Binder substitutions against a bacterial YdhG-like protein

A tryptophan is the only aromatic residue in the binding site of this bacterial YdhG-like domain-containing protein, where strands and loops meet a 75-residue, three-helix minibinder. Every structure and outcome here is a model's prediction, not an experimental result.

Target sequence: MELNDFVAQWTEDPAQVKDVFVELKALLETMDDTQIQFNARPGITYSMRGMKASETKRPLFVMVDVIDDDPSDRWLSVCFYGDLITDPEELGDIVPGGLLGEDGHCFDVEEPEIKDYVIARVKEARASLG

Starting binder sequence: NKKRLLIIYAIKMIDRLEEALEEKGIKVSSEEIFELYFETFDKYEEKFKKFKNVEEVKELYEKLYKKLLEQLLKQ

Each design is compared with the parent sequence, the best so far, which changes only when a design improves on it. Substitutions are always in the binder, and the residues they touch are the target's.

Q: On helix 1, Ile7 grazes target Ile67 and Asp69, and Glu18 forms a salt bridge with target Arg41. Do Ile7 to Val and Glu18 to Lys sacrifice binding strength?

A: Yes, predicted strength falls. Val7 only grazes Asp69, and Lys18 rests against Arg41 without the bridge. Placing like charges together may be the cost, though neither substitution is isolated.

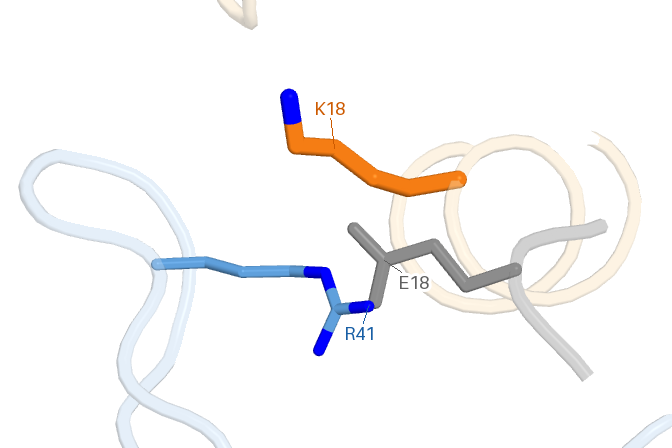
Glu18 to Lys beside target Arg41, with the old side chain gray, the new one orange and the target blue. These views use one predicted model apiece and draw its polar contacts as dashes; only those that persist from model to model count as bonds in the text.

Q: Starting again from that lightly touching Ile7, explain briefly how Ile7 to Phe changes binding.

A: It leaves predicted binding about as is, so the parent stays. The larger ring packs against target Ile44, Ile67 and Asp69, suggesting spare room here but little reward for filling it.

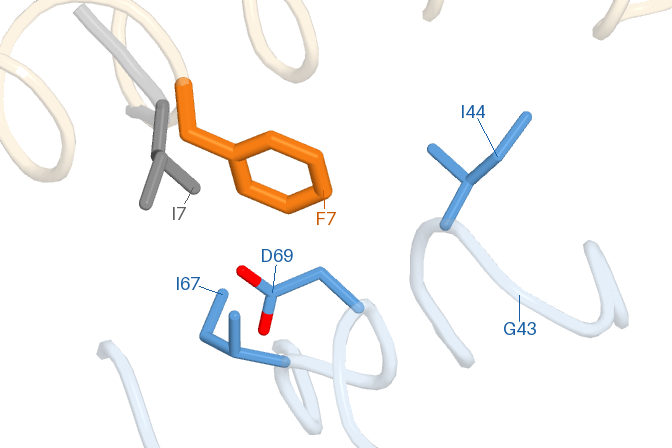
Ile7 to Phe with target Gly43, Ile44, Ile67 and Asp69.

Q: Asn1 has no steady target contact, while Arg16 on helix 1 lies against target loop residues Leu100 and Gly101. Up, down or flat: binding after Asn1 to Ser and Arg16 to Tyr?

A: Flat, as predicted. Ser1 stays clear and Tyr16 covers the same residues, so this contact apparently needs no positive charge.

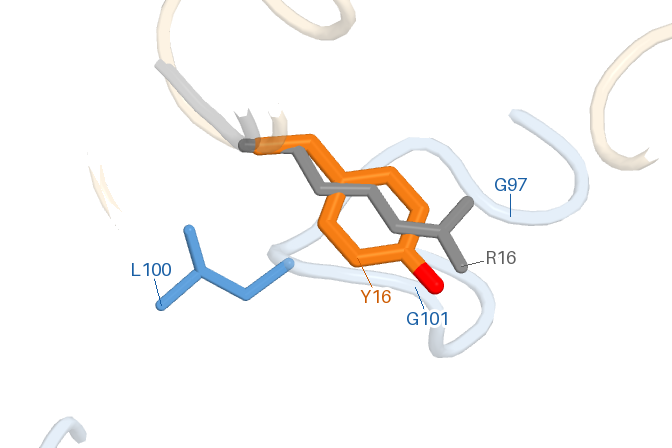
Arg16 to Tyr with target Gly97, Leu100 and Gly101.

Q: Glu18 pairs with target Arg41. On helix 3, Lys58 touches target Pro96 and pairs with Asp103, and Glu62 brushes Gly101. Are Glu18 to Lys, Lys58 to Trp and Glu62 to Ser worth making?

A: Probably not; binding is predicted to fall sharply. The binder finds no reliable placement, so its contacts cannot be read. Removing charge partners for both Arg41 and Asp103 is a plausible cause.

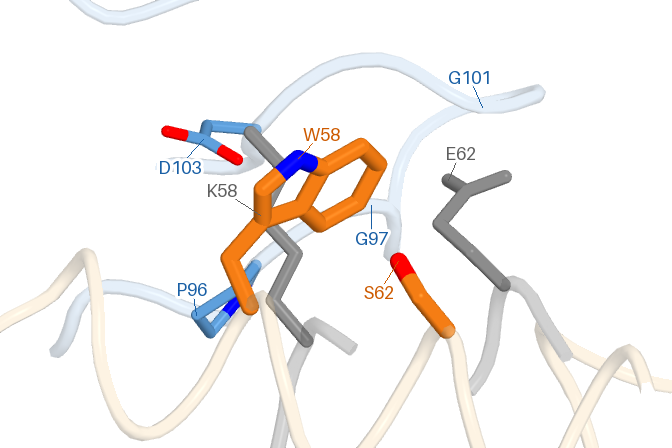
Lys58 to Trp and Glu62 to Ser with target Pro96, Gly97, Gly101 and Asp103.

Q: Asp15 on helix 1 bridges target Arg41 and Arg49 and touches Met63; Arg16 covers target Leu100 and Gly101. Are Asp15 to Phe and Arg16 to Trp likely to hurt the interaction?

A: Yes, they are predicted to hurt it. Phe15 trades its bridges for packing on Arg41, Thr45, Met63 and Asp65, while Trp16 keeps the loop contacts. A bulky ring may suit that largely polar patch poorly, though Trp16 could contribute.

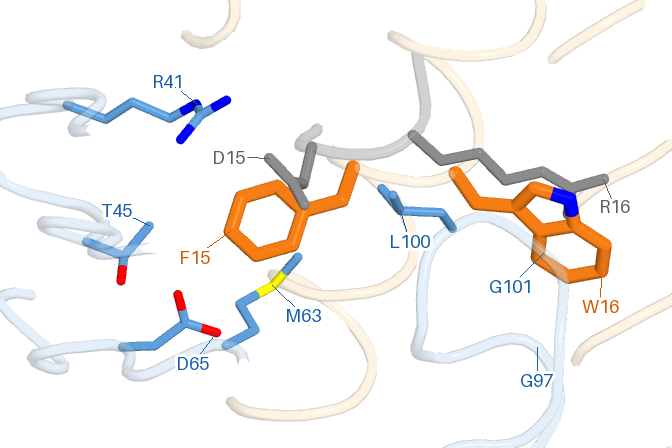
Asp15 to Phe and Arg16 to Trp with target Arg41, Thr45, Met63, Asp65 and Leu100.

Q: Lys12 and Glu19 on helix 1 pair with target Asp65 and Arg49 respectively, and Lys58 with Asp103. Do Lys12 to Arg, Glu19 to Phe and Lys58 to Glu sacrifice binding strength?

A: Yes, modelled strength drops. Arg12 keeps its bridge and adds hydrogen bonds to target Ser77 and the Gly98 backbone. Phe19 and Glu58 merely pack, on Leu100 and Pro96, and their lost bridges probably outweigh that addition.

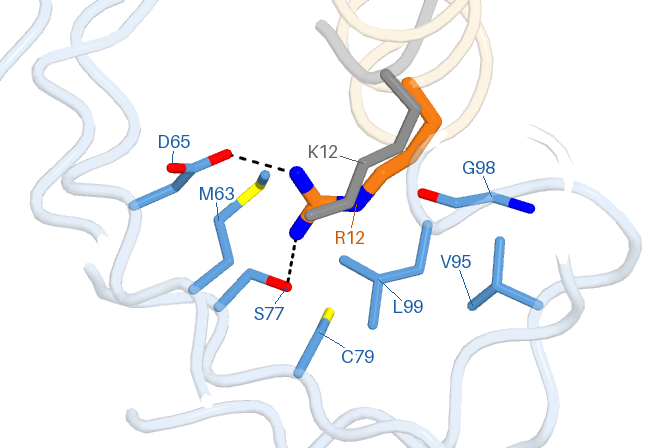
Lys12 to Arg with target Asp65, Ser77 and Gly98.

Q: Ile11 on helix 1 sits against target Thr45 and Asp65, Asp15 bridges Arg41 and Arg49, and Glu70 on helix 3 makes no steady contact. How do Ile11 to Glu, Asp15 to Ala and Glu70 to Lys change binding?

A: They erode predicted binding, and no dependable placement emerges. One possible reason is that Glu11 replaces hydrophobic packing with a negative charge beside Asp65.

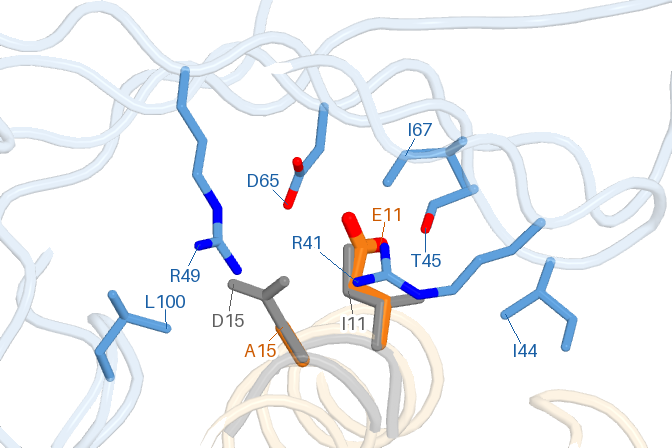
Ile11 to Glu and Asp15 to Ala with target Arg41, Thr45, Arg49 and Asp65.

Q: On helix 1, Ile8 touches target Trp75 and Val95, and Ile14 touches Arg41; on helix 3, Val54 touches Pro96. Up, down or flat after Ile8 to Leu, Ile14 to Glu and Val54 to Phe?

A: Predicted binding goes down. Glu14 pairs with Arg41 and Phe54 adds target Ile94, but Leu8 leaves its hydrophobic partners for Ser77, and binder Glu19 loses its Arg49 bridge. Those losses may dominate.

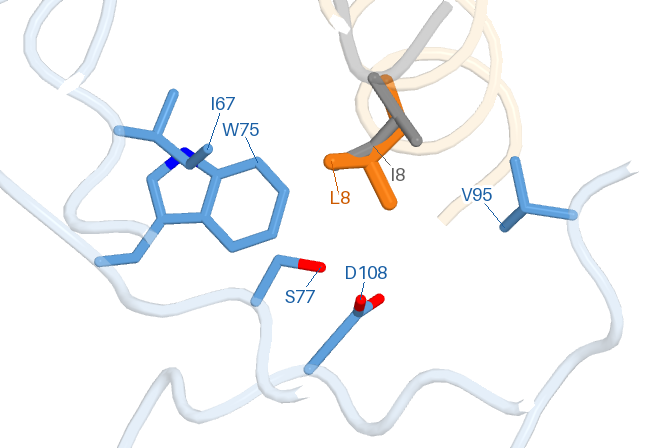
Ile8 to Leu with target Trp75, Ser77 and Val95.

Q: Tyr9 on helix 1 rests on target Val95, while Glu18 bridges Arg41 and Ser30 on helix 2 touches it. Are Tyr9 to Trp, Glu18 to Leu and Ser30 to Val worthwhile?

A: Not for binding; little change is expected. Trp9 adds target Pro96, Leu18 packs on Arg41, and Val30 shifts to Ile44. Binder Glu22 now pairs with Arg41, perhaps standing in for Glu18.

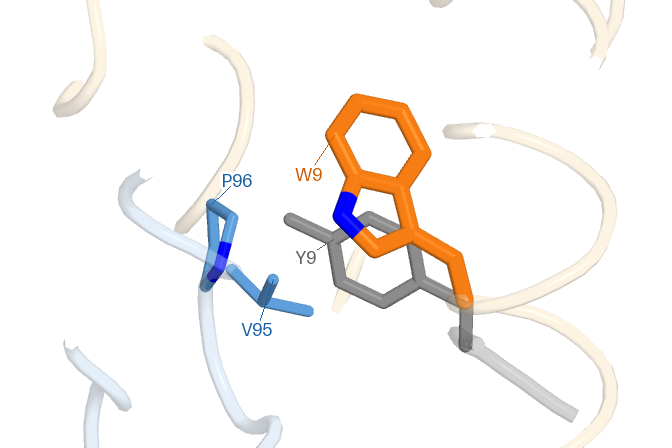
Tyr9 to Trp with target Val95 and Pro96.

Q: Asp15 and Glu18 pair with the target's arginines, and Lys58 with its Asp103. Would Asp15 to Gln, Glu18 to Trp and Lys58 to Met hurt the interaction?

A: No, it is predicted to stay about the same. Gln15 hydrogen-bonds to target Thr45 and Asp65, Trp18 covers Arg41 and Ile44, and Met58 lies against Pro96 and Asp103. These contacts seem to compensate for the lost bridges.

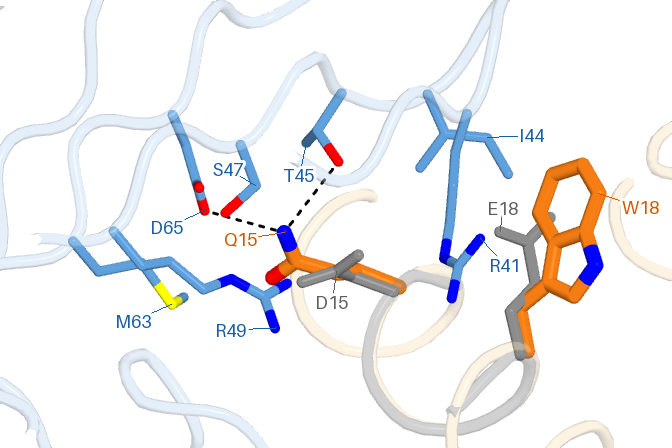
Asp15 to Gln and Glu18 to Trp with target Arg41, Ile44, Thr45 and Asp65, the old binder overlaid on the new pose.

Q: Tyr9 contacts target Val95. Does Tyr9 to Phe sacrifice binding strength?

A: No, predicted strength is preserved, and the parent stays. Phe9 touches both Val95 and Pro96, suggesting that the ring serves this hydrophobic patch without needing a hydroxyl.

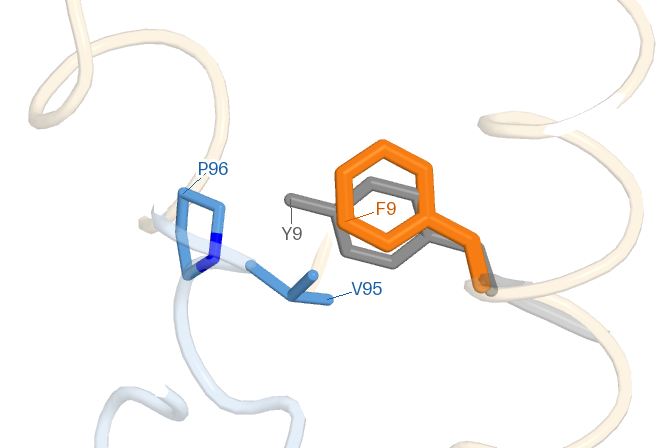
Tyr9 to Phe with target Val95 and Pro96.

Q: Glu32 on helix 2 has no steady target contact, and Tyr61 on helix 3 lies against target Gly97. How do Glu32 to Gln and Tyr61 to Val change binding?

A: They boost predicted binding, and both enter the parent sequence. Gln32 stays clear and Val61 only skims target Pro96, so their contacts do not explain the gain. Less bulk might let the helix settle against the loop.

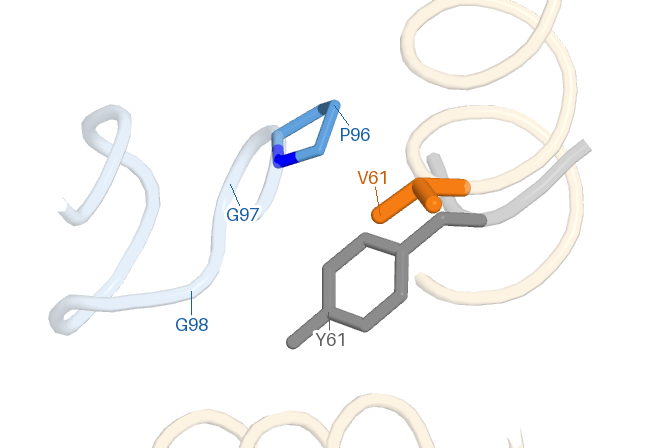
Tyr61 to Val with target Pro96, Gly97 and Gly98.

Q: Arg16 covers target Leu100 and Gly101, Glu31 on helix 2 grazes Ile44, and Lys58 bridges Asp103. Up, down or flat after Arg16 to Glu, Glu31 to Tyr and Lys58 to Phe?

A: Far down in the prediction, with no trustworthy placement. Swapping two positive side chains for an acid and a ring may suit this acidic loop badly.

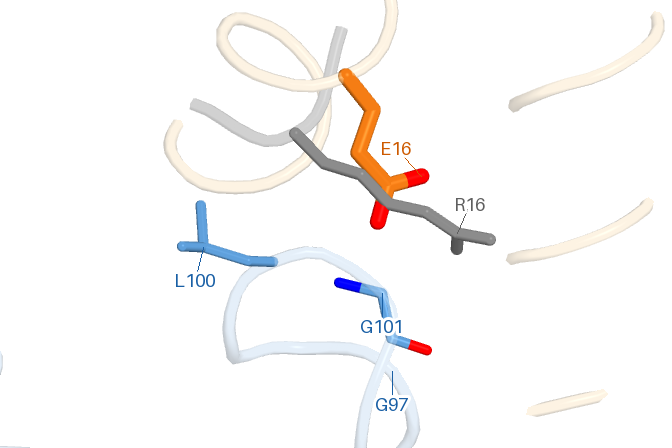
Arg16 to Glu with target Gly97, Leu100 and Gly101.

Q: Glu70 makes no lasting contact with the target. Is Glu70 to Lys worth it?

A: Not for binding; no real change is expected. Lys70 also stays clear, which suggests that the earlier loss involving it came from positions 11 or 15.

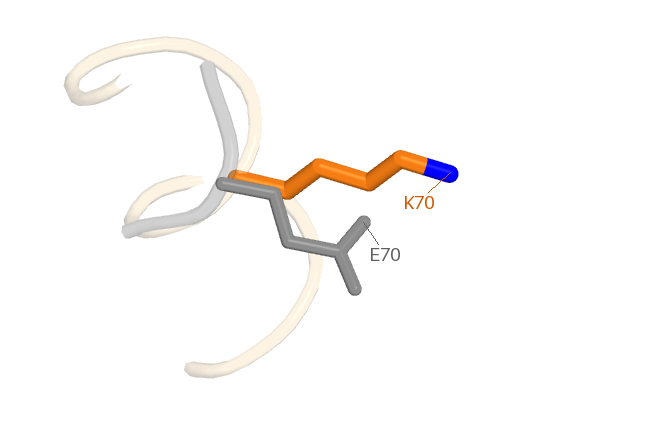
Glu70 to Lys, with no target residue close enough to draw.

Q: Lys12 bridges target Asp65 and touches Gly98, while Asp15 bridges Arg41 and Arg49. Are Lys12 to Ile and Asp15 to Gln likely to hurt?

A: Yes, weaker binding is predicted. Ile12 keeps only Gly98, while Gln15 hydrogen-bonds to target Ser47, Arg49 and Asp65. Since Gln15 was tolerated in an earlier combination, the missing Lys12 bridge is the likelier cause.

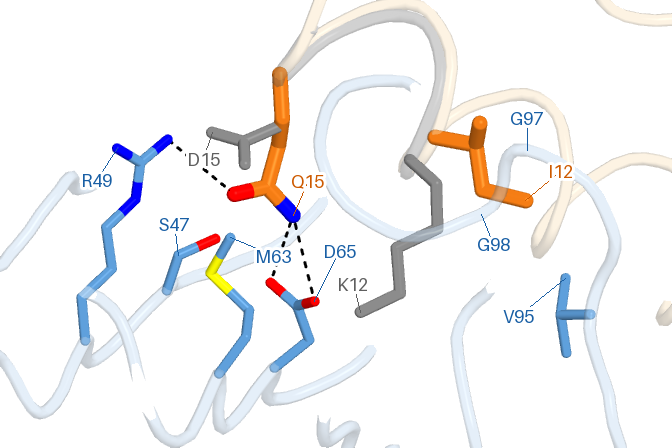
Lys12 to Ile and Asp15 to Gln with target Ser47, Arg49, Asp65 and Gly98.

Q: Glu18 bridges and packs against target Arg41, Glu31 grazes Ile44, and Val61 skims Pro96. Do Glu18 to Asp, Glu31 to Gln and Val61 to Ala sacrifice binding strength?

A: Yes, a great deal of predicted strength. Asp18 keeps the bridge without the packing, Gln31 still grazes Ile44, and Ala61 loses touch. Shorter side chains may loosen the fit, but these small changes hardly explain so large a fall.

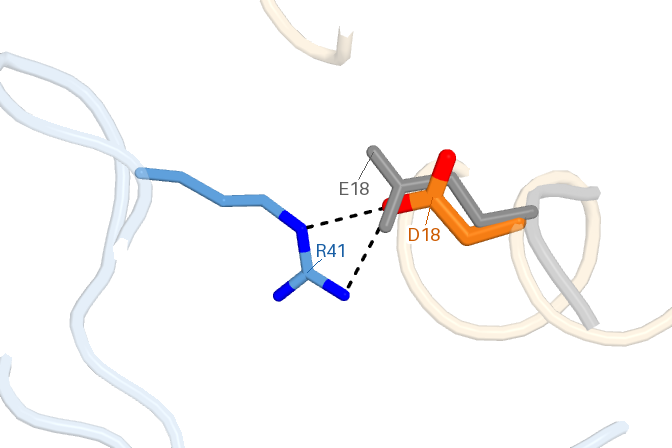
Glu18 to Asp beside target Arg41.

Q: Val54 rests on target Pro96. How does Val54 to Asn change binding?

A: It boosts predicted binding and joins the parent sequence. Asn54 touches target Ile94 as well as Pro96. Phe54 did so too in a weaker combination, so reach may not be everything; a small polar side chain may simply fit this spot.

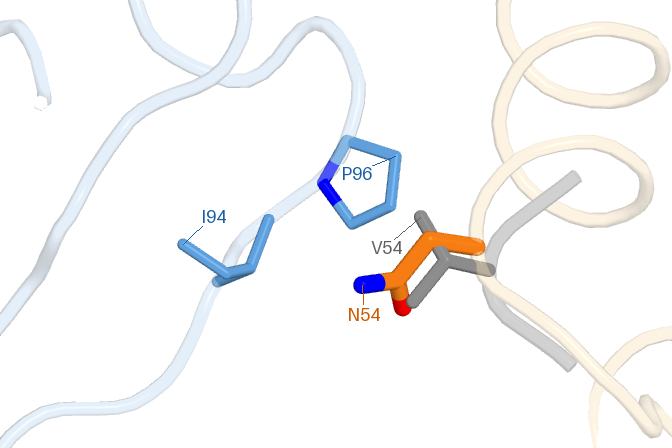
Val54 to Asn with target Ile94 and Pro96.

Q: Glu19 pairs with target Arg49, and Lys58 pairs with Asp103 while touching Pro96 and Gly97. Up, down or flat after Glu19 to Gln and Lys58 to Glu?

A: Steeply down, as modelled. Both bridges vanish: Gln19 only packs on target Leu100, and Glu58 sits close to Asp103, where like charges probably repel. Binder Asn54 also loses Ile94.

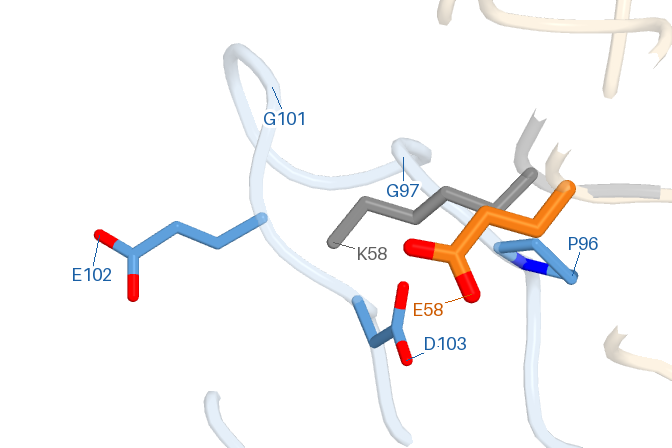
Lys58 to Glu with target Pro96, Gly97 and Asp103.

Q: Asp15 bridges target Arg41 and Arg49, Glu23 on helix 1 has no steady contact, and Glu31 grazes Ile44. Are Asp15 to Ala, Glu23 to Lys and Glu31 to Gln worth making?

A: Probably, yes. A gain is predicted, and all three are kept. Ala15 just brushes Arg41, Arg49 and Leu100, Lys23 stays clear, Gln31 still grazes Ile44, and binder Lys12 gains a hydrogen bond to target Ser77. Shedding negative charge may help against this acidic target, though no substitution can be credited alone.

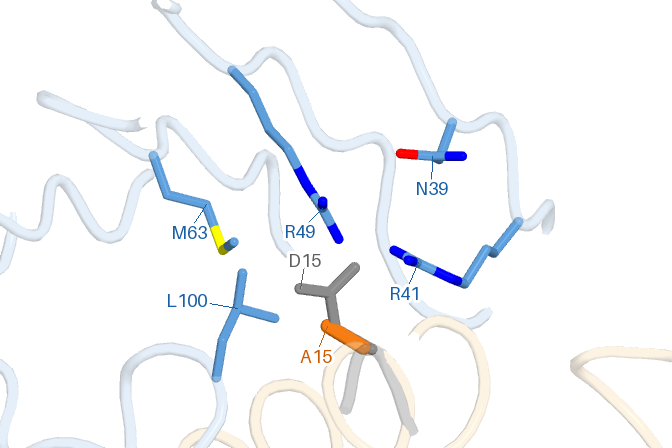
Asp15 to Ala with target Arg41, Arg49 and Leu100.

This design is the best overall, predicted to bind far better than the start, with a confidently modelled interface. It carries Ala15, Lys23, Gln31, Gln32, Asn54 and Val61.

Final binder sequence: NKKRLLIIYAIKMIARLEEALEKKGIKVSSQQIFELYFETFDKYEEKFKKFKNNEEVKELVEKLYKKLLEQLLKQ

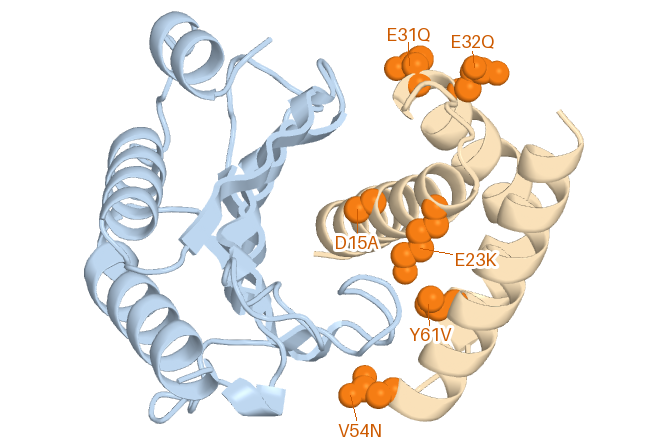
The final complex, with the target pale blue, the binder pale orange and side chains changed from the start as orange spheres.

The predictions favor hydrophobic side chains along helix 1: Ile8 on target Trp75 and Val95, an aromatic residue at position 9 on Val95 and Pro96, and Ile11 on Ile44, Thr45, Asp65 and Ile67. Binder Phe34 also covers target Ile44, and Arg4 meets Trp75 and Glu110, though neither was varied.

They also favor matched charges: binder Lys12 with target Asp65, Glu19 with Arg49, Lys58 with Asp103, and Glu18 with Arg41, although Leu or Trp at 18 and Met at 58 are tolerated in combinations. Position 15 needs no salt bridge, Arg or Tyr serves at 16, and modest Asn54 and Val61 suit the target's Pro96 loop.

They disfavor acids at binder positions 11, 16 and 58, lysine at 18, rings at 15 and 58, an uncharged residue at 12, and shortening Glu18 and Val61 together. These cautions all come from combined substitutions, so each is an inference.